A protein surface rich in carboxylates poses a problem of compensation: a binder that covers these groups displaces their water and must offer something in return. This site, on a metallophosphoesterase family protein from Eubacteriales, combined such acidic residues with an exposed strand edge and a patch of nonpolar side chains. The binder was a nanobody.

Target sequence: MRLGVISDTHGVLRDEVIEKLKGCDYIIHAGDVGGKEIIDKLEGITKTFVVRGNNDKDQWGLTLPEYKEIEMDEVLIYFVHNKADIPKDLKEVDLVIYGHSHKFSNEKIDNIVYLNYMI

Starting nanobody: QVQLVESGGGLVQTGGSLRLSCAASGRLDDNDAIGWFRQAPGKEREFVSSIRFRGDRTFYANSVKGRFTISRDNAKNTVYLQMNSLKAEDTAVYYCAALVNSKVYDNSPSSFDYWGQGTQVTVSS

The two are predicted to dock like this:
Amino acid sequence: MRLGVISDTHGVLRDEVIEKLKGCDYIIHAGDVGGKEIIDKLEGITKTFVVRGNNDKDQWGLTLPEYKEIEMDEVLIYFVHNKADIPKDLKEVDLVIYGHSHKFSNEKIDNIVYLNYMI
Amino acid sequence: QVQLVESGGGLVQTGGSLRLSCAASGRLDDNDAIGWFRQAPGKEREFVSSIRFRGDRTFYANSVKGRFTISRDNAKNTVYLQMNSLKAEDTAVYYCAALVNSKVYDNSPSSFDYWGQGTQVTVSS
Repeated sequence: MRLGVISDTHGVLRDEVIEKLKGCDYIIHAGDVGGKEIIDKLEGITKTFVVRGNNDKDQWGLTLPEYKEIEMDEVLIYFVHNKADIPKDLKEVDLVIYGHSHKFSNEKIDNIVYLNYMI
Repeated sequence: QVQLVESGGGLVQTGGSLRLSCAASGRLDDNDAIGWFRQAPGKEREFVSSIRFRGDRTFYANSVKGRFTISRDNAKNTVYLQMNSLKAEDTAVYYCAALVNSKVYDNSPSSFDYWGQGTQVTVSS
């Protein structure tokens, strides 16, 4: 499984990012999308899952879930925009994805991988 | 093709319990999931709980966690939702839904392929 992780697009999705996401089986957008057009473009590549970021305040953005828990090819993934909103008791979760901080990190704590991505 | 029939709804007082059943017409396998959703009048259908058949992995909306329990009886091809400590805000039509033959389990209503007719749950104070 190839999983594309993106966040904090703020209404801009450059062609080189689109090219890098081609070939992914799924895409996760960890919030601060900046409009439905961004998700429509990502859906043109492959199935995309999205959570609401701090700045997704328009009518469409307010329809987005604040977090999601999805199983992909037996990998249980929890994703949320703000690291502070991650529950302390995540049973059976394999991967946590968050955004907001605008810095990459990849940490493993108690058999859970925590990933923060910014593109 | 999968047909789903909910049962077990009714009227109950705050703090009471109900057990909903979702009977499936076809055999479901390890690549399938059953979810419970609910819809109050004038509101959108919302996720309540789901069970993925591979390993019987369960998921709950935050609003019901600790109060509701989803379980499965494979021999009867039936999924149950045990609802305890019921509150007025739990009043809704409850639907079961099936997600079949998928490698991705997303708990949004749009991800589910087949839907039951719904059963009314009313919690009075």

No assay was involved: every structure and outcome here came from computational prediction. Residues are numbered sequentially along each chain, without an antibody numbering scheme.

In the starting model, the nanobody's CDR2 loop supplied positive charge. Its Arg52 formed a salt bridge with target Glu71, Arg54 with Glu74, and Arg57 with Glu71 and Glu92. Arg57 also lay against target Leu76, as did binder Phe59, which reached Glu69 as well. In CDR3, Lys103 and Tyr105 made backbone hydrogen bonds to target Asp73 and Glu71, respectively. Between them, Val104 rested on target Tyr26 and Met72, while binder Asp106 touched target Phe49 and paired with Lys68. Each trial was compared with the working design, the best found up to that point.

## Trial 1: Positions 57, 59 and 106

Arg57Val and Phe59Leu in CDR2, with Asp106Glu in CDR3, made predicted binding much weaker. The swaps removed the charge facing target Glu71 and Glu92, replaced the ring over Glu69 and Leu76, and lengthened the acid paired with Lys68. The variant could not be placed reliably on the target, so their separate effects were unknown.

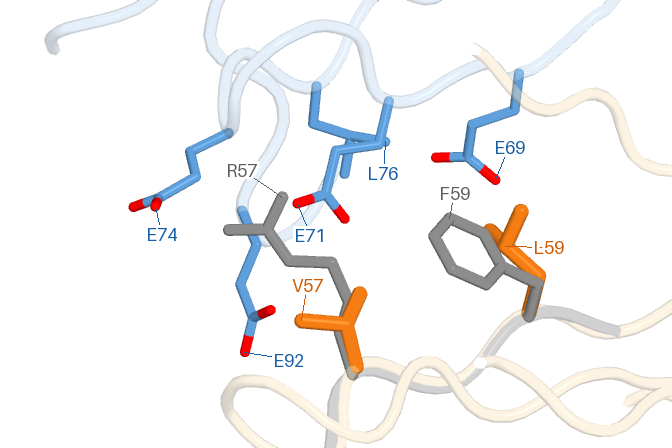
Arg57Val and Phe59Leu overlaid on the earlier pose near target Glu69, Glu71, Leu76 and Glu92, with old side chains gray, new ones orange and target residues blue. These views use one predicted model apiece and draw its polar contacts as dashes; only those that persist from model to model count as bonds in the text.

## Trial 2: Positions 32, 105 and 108

With Asp32Ser in CDR1 and Tyr105Phe and Ser108Asp in CDR3, predicted binding was stronger, and the variant became the working design. Phe105 preserved both the backbone bond and the packing with target Glu71, suggesting that the hydroxyl was dispensable. Ser108 had grazed target Lys68, but neither Asp108 nor Ser32 engaged the target consistently, and framework Asn62 stopped resting on target Tyr67. These contacts did not explain the gain.

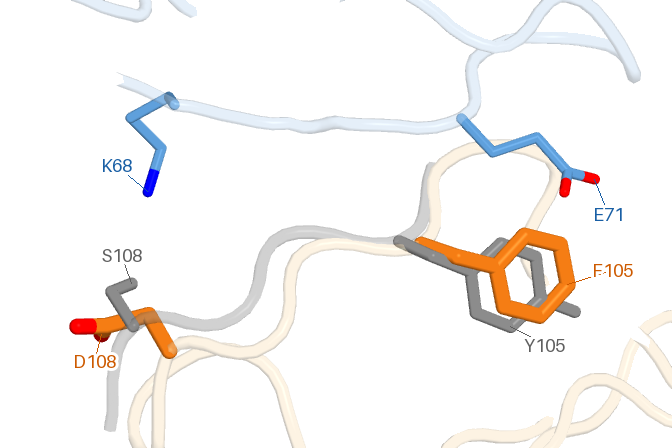
Tyr105Phe and Ser108Asp, with target Lys68 and Glu71.

## Trial 3: Positions 54 and 57

The CDR2 swaps Arg54Tyr and Arg57Lys weakened predicted binding. Tyr54 still lay against target Glu74 but could not form a salt bridge. Lys57 kept the pairing with Glu71 while losing Glu92 and Leu76, and binder Phe59 lost contact with Glu69. Reduced charge pairing was a plausible cause, though either swap could have been responsible.

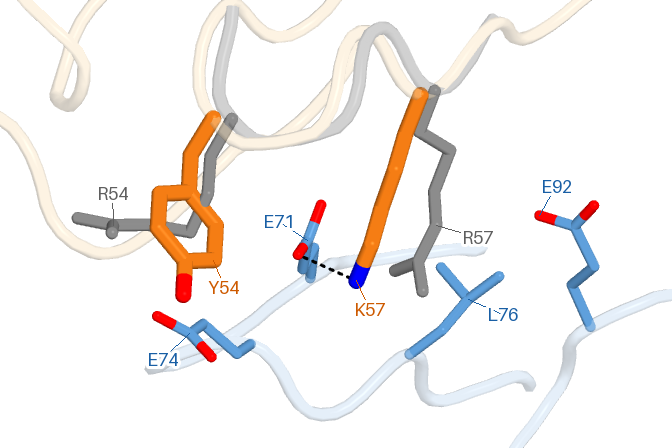
Arg54Tyr and Arg57Lys among target Glu71, Glu74, Leu76 and Glu92.

## Trial 4: Position 99

Leu99Lys, in CDR3, strengthened predicted binding and was carried forward. Neither side chain made a persistent contact with the target, and binder Asp106 lost its packing against target Phe49 and Ile70. The contacts offered no explanation, although added positive charge might have favored an acidic partner at a distance or altered the loop's shape.

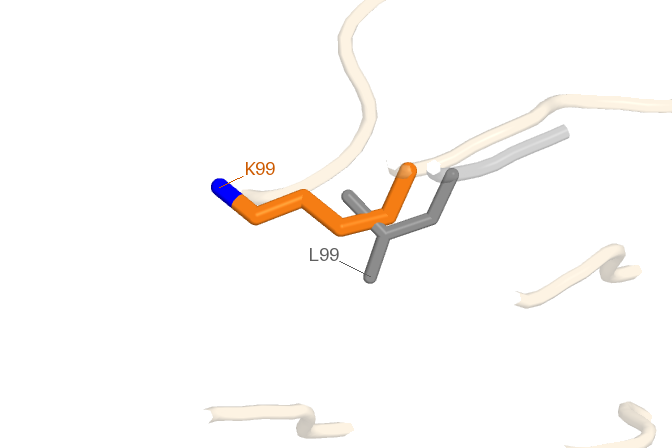
Leu99Lys, with no target residue near enough to be drawn.

## Trial 5: Position 105

Predicted binding became much weaker with Phe105Thr in CDR3. Threonine retained the backbone hydrogen bond to target Glu71 but lost the packing that the ring had provided. New contacts, from binder Arg57 to Glu71 and from Asp106 to target Phe49 and Ile70, did not compensate. The main-chain bond was apparently insufficient without a broad side chain covering the glutamate.

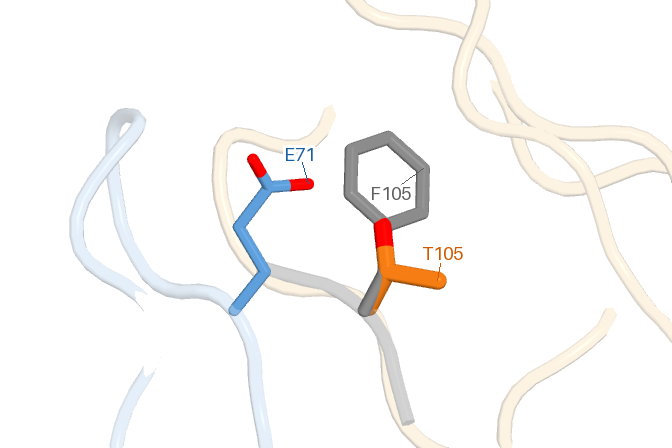
Phe105Thr beside target Glu71.

## Trial 6: Positions 104 and 106

Val104Trp and Asp106Trp together left predicted binding far weaker, with no dependable model of the complex. In the working design, Val104 sat among target Met1, Tyr26, Phe49 and Met72, and Asp106 paired with Lys68. The bulky indoles may have crowded CDR3 away from the strand edge, but neither was tested alone.

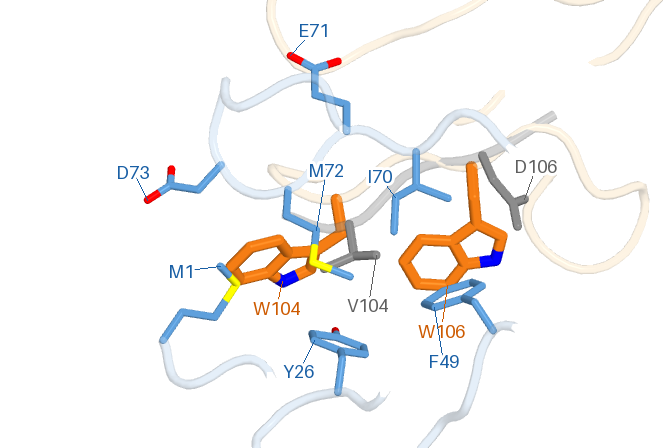
Val104Trp and Asp106Trp, with target Met1, Tyr26, Phe49, Ile70 and Met72.

## Trial 7: Positions 52, 54 and 106

Combining Arg52Lys and Arg54Lys in CDR2 with Asp106Leu in CDR3 weakened predicted binding greatly, and the binder's placement became uncertain. The original side chains had formed salt bridges with target Glu71, Glu74 and Lys68, respectively. Lysine preserves charge but lacks arginine's flat guanidinium group, which can grip both oxygens of a carboxylate. That difference may have mattered, though the accompanying leucine prevented a firm conclusion.

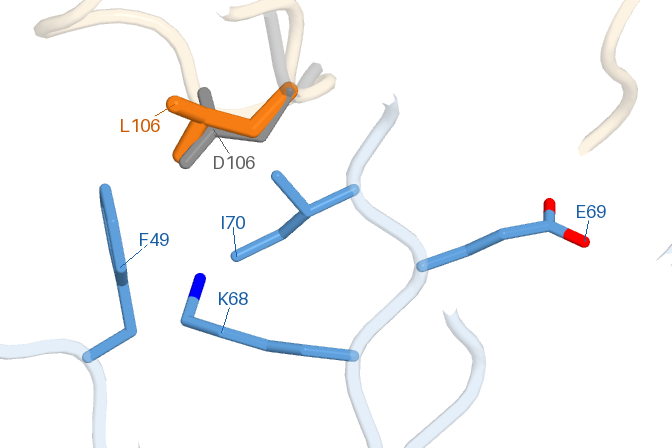
Asp106Leu near target Phe49, Lys68, Glu69 and Ile70.

## Trial 8: Positions 99, 105 and 110

The CDR3 swaps Lys99Phe, Phe105Tyr and Ser110Gly gave much weaker predicted binding. Positions 99 and 110 had no lasting target contact before or after. Tyr105 kept the backbone bond to target Glu71 but not the packing, and binder Lys103 lost its backbone bond to Asp73, while Asp106 gained contact with Ile70. The pattern suggested a shifted loop, without showing which swap had moved it.

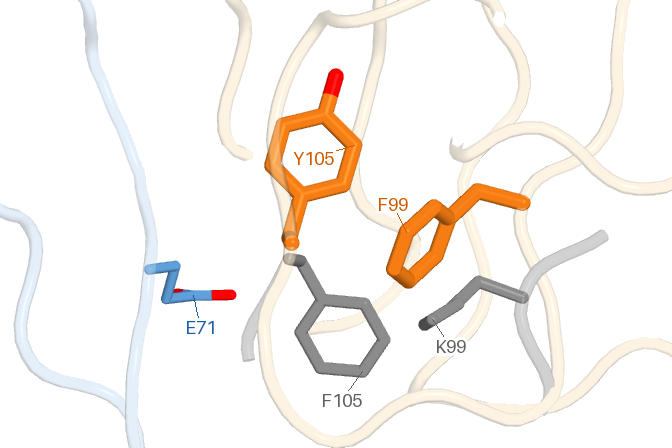
Lys99Phe and Phe105Tyr, with target Glu71.

## Trial 9: Position 104

On its own, Val104Ala weakened predicted binding. Alanine still touched target Tyr26 and Phe49 but no longer reached Met1 or Met72, and neighboring binder Phe105 lost its packing against Glu71. Valine's branched side chain probably both filled the nonpolar patch and steadied the adjoining part of CDR3.

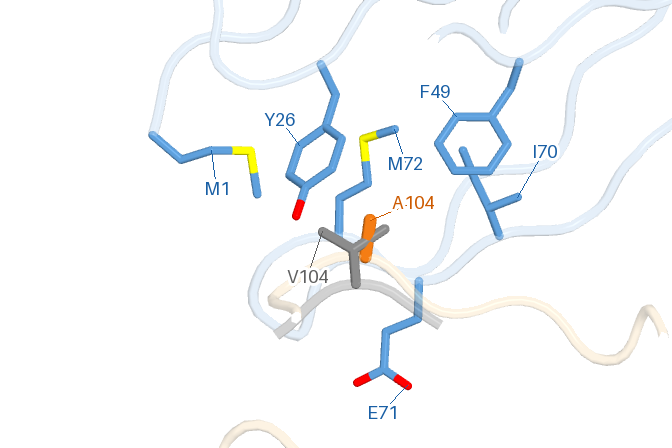
Val104Ala among target Met1, Tyr26, Phe49 and Met72.

## Trial 10: Positions 103 and 105

Predicted binding was weaker after Lys103Phe and Phe105Ile in CDR3. The backbone bonds to target Asp73 and Glu71 survived, but the packing against both residues disappeared. Binder Asp106 exchanged its salt bridge to target Lys68 for a backbone hydrogen bond and touched Phe49, while Asn62 bonded to target Tyr67. As in trial 5, intact main-chain pairing seemed insufficient, although the two swaps could not be separated.

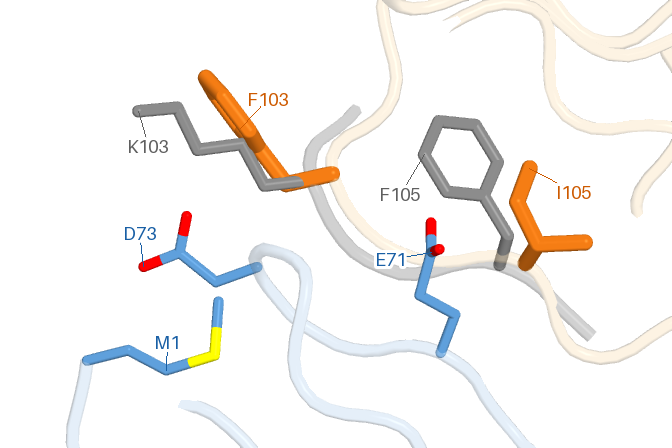
Lys103Phe and Phe105Ile, with target Met1, Glu71 and Asp73.

## Trial 11: Position 57

The single CDR2 swap Arg57Leu led to weaker predicted binding. Leucine lay against target Glu92, but the salt bridges to Glu71 and Glu92 were gone. A hydrocarbon beside a carboxylate offers nothing in place of the water it displaces, which could account for the loss.

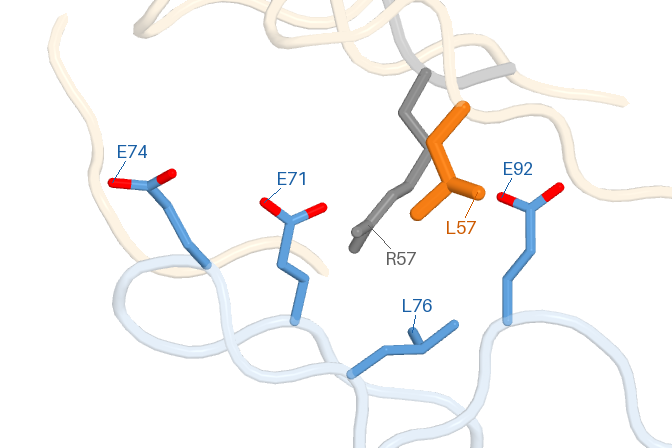
Arg57Leu near target Glu71, Glu74, Leu76 and Glu92.

## Trial 12: Position 106

Asp106Asn left predicted binding about the same, and the working design kept its aspartate. The neutral amide gave up the salt bridge and packing with target Lys68 and settled against Ile70. This ion pair apparently contributed little, or the new contact offset its loss.

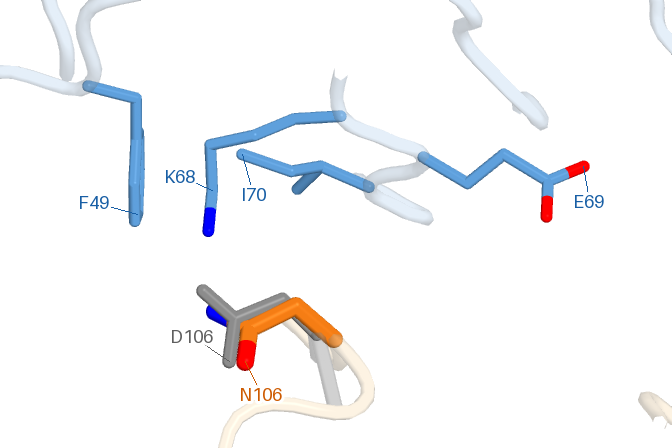
Asp106Asn, with target Phe49, Lys68, Glu69 and Ile70.

## Trial 13: Position 106

With Asp106Val, predicted binding was essentially unchanged, and the swap was not adopted. Valine abandoned target Lys68 for the nonpolar side chains of Phe49 and Ile70. This CDR3 position lay between charged and hydrophobic surfaces, and a compact residue seemed able to use either.

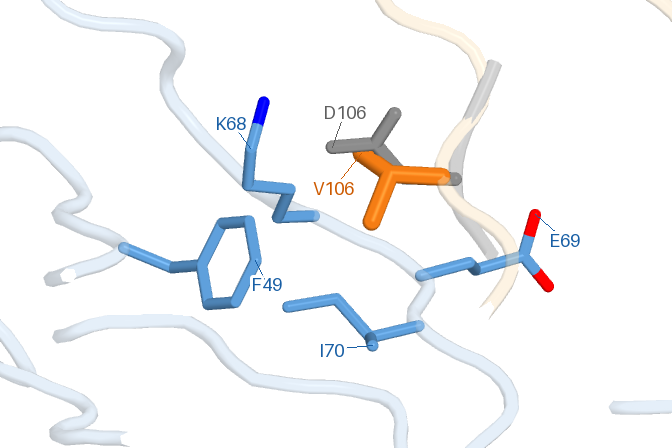
Asp106Val beside target Phe49, Lys68 and Ile70.

## Trial 14: Position 57

Arg57Asn weakened predicted binding. Where arginine had paired with target Glu71 and Glu92, the shorter, neutral asparagine only brushed those residues and Leu76. Polarity alone was apparently no substitute for reach and positive charge.

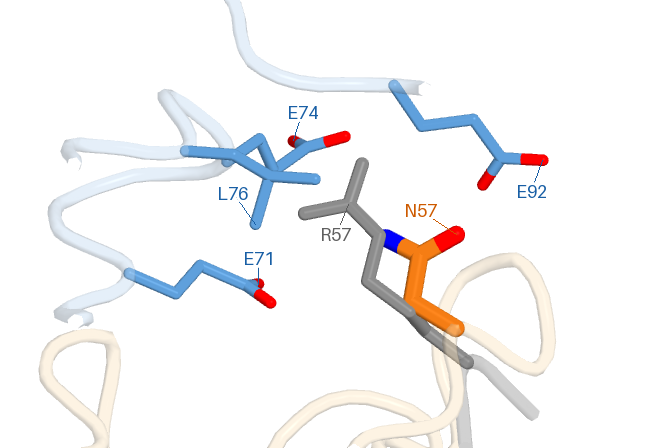
Arg57Asn facing target Glu71, Leu76 and Glu92.

## Trial 15: Position 57

Arg57Phe resulted in weaker predicted binding. The ring rested against target Leu76 and Glu92, and binder Asp106 regained contact with Phe49, but the salt bridges to Glu71 and Glu92 were lost. Aliphatic, polar and aromatic replacements had now each fallen short, pointing to the charge they all lacked.

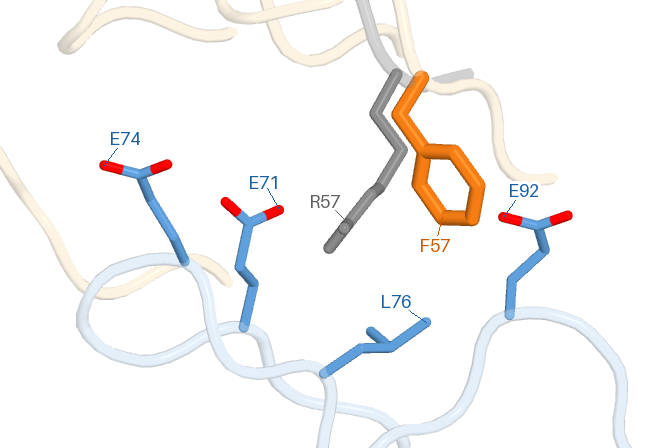
Arg57Phe among target Glu71, Glu74, Leu76 and Glu92.

## Trial 16: Positions 55 and 105

Gly55Leu in CDR2 and Phe105Tyr in CDR3 made predicted binding stronger, and both entered the working design. Leu55 lay against target Glu74, where glycine had made no regular contact, and Tyr105 maintained the backbone bond and packing with Glu71. Binder Arg57 gained packing against Glu71, a hydrogen bond to the backbone of Glu74 and a salt bridge with Asp94. Leucine may have helped seat CDR2 more closely, but its effect was not isolated from the tyrosine's.

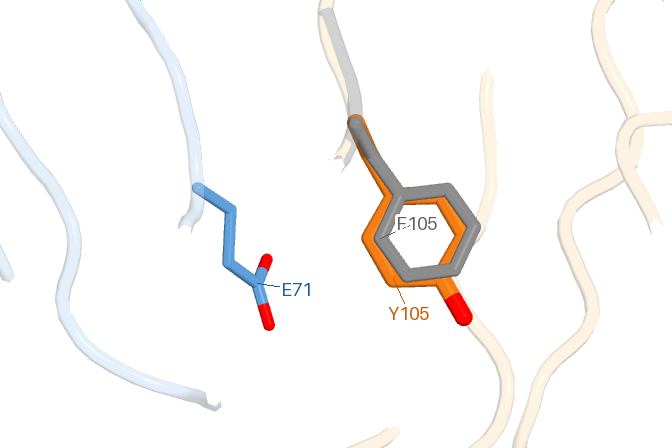
Phe105Tyr beside target Glu71.

## Trial 17: Positions 104 and 108

After Val104Lys and Asp108Glu in CDR3, predicted binding was far weaker, and no trustworthy binding arrangement emerged. Val104 had nestled against target Met1, Tyr26 and Met72, whereas Asp108 had only skimmed Lys68. Putting a charge into the nonpolar patch was the likelier cause, though the glutamate could have contributed.

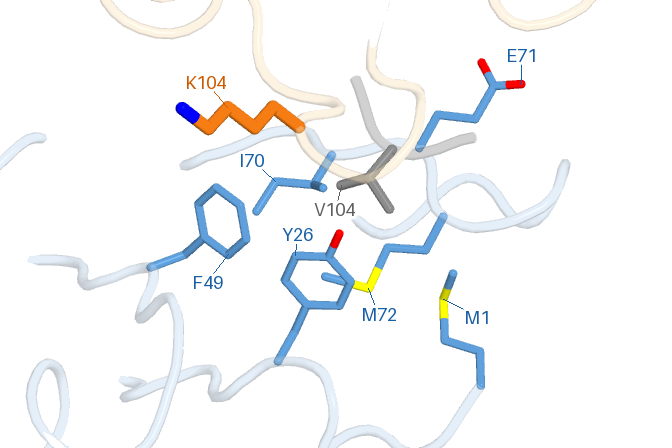
Val104Lys overlaid on the earlier pose, near target Met1, Tyr26, Phe49 and Met72.

## The final design

The best design overall came from trial 16. It carried Asp32Ser, Gly55Leu, Leu99Lys and Ser108Asp, with position 105 back at its original tyrosine. Its predicted binding was much stronger than that of the starting nanobody, although confidence in the modelled interface was only moderate.

Final nanobody: QVQLVESGGGLVQTGGSLRLSCAASGRLDDNSAIGWFRQAPGKEREFVSSIRFRLDRTFYANSVKGRFTISRDNAKNTVYLQMNSLKAEDTAVYYCAAKVNSKVYDNDPSSFDYWGQGTQVTVSS

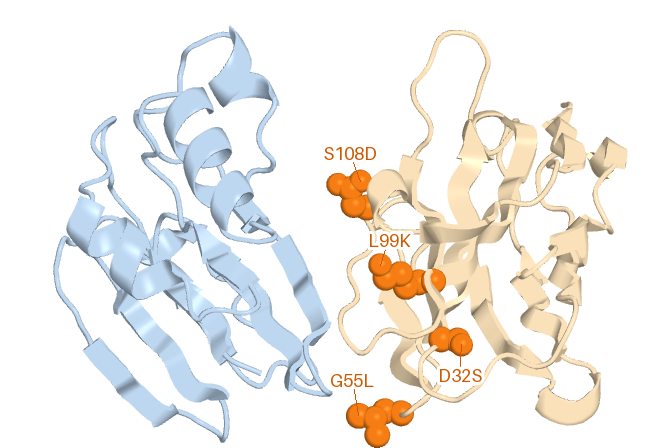
The whole final complex, with the target pale blue, the binder pale orange and side chains that differ from the start as orange spheres.

## What the target wanted

The predictions favored long, positively charged CDR2 side chains facing the target's acidic cluster. The clearest case was binder Arg57, which finally spanned target Glu71, Glu92 and Asp94. Arg52 and Arg54, paired with Glu71 and Glu74, also appeared worth keeping, though they were changed only in combinations. Binder Leu55 and Phe59 added packing around these charges, against Glu74 and against Glu69 and Leu76, respectively.

In CDR3, the models favored backbone pairing with target Asp73 and Glu71, supported by suitable side chains: an aromatic ring at binder position 105 to cover Glu71, and a compact, branched hydrophobe at 104 for Met1, Tyr26 and Met72. Position 106 accepted aspartate, asparagine or valine about equally. Lys99 was favored despite lying outside the interface.

The changes to avoid, on these predictions, were neutralizing position 57 and shrinking position 104 or 105. Bulk or charge at 104 was also suspect, though that evidence came only from combined swaps.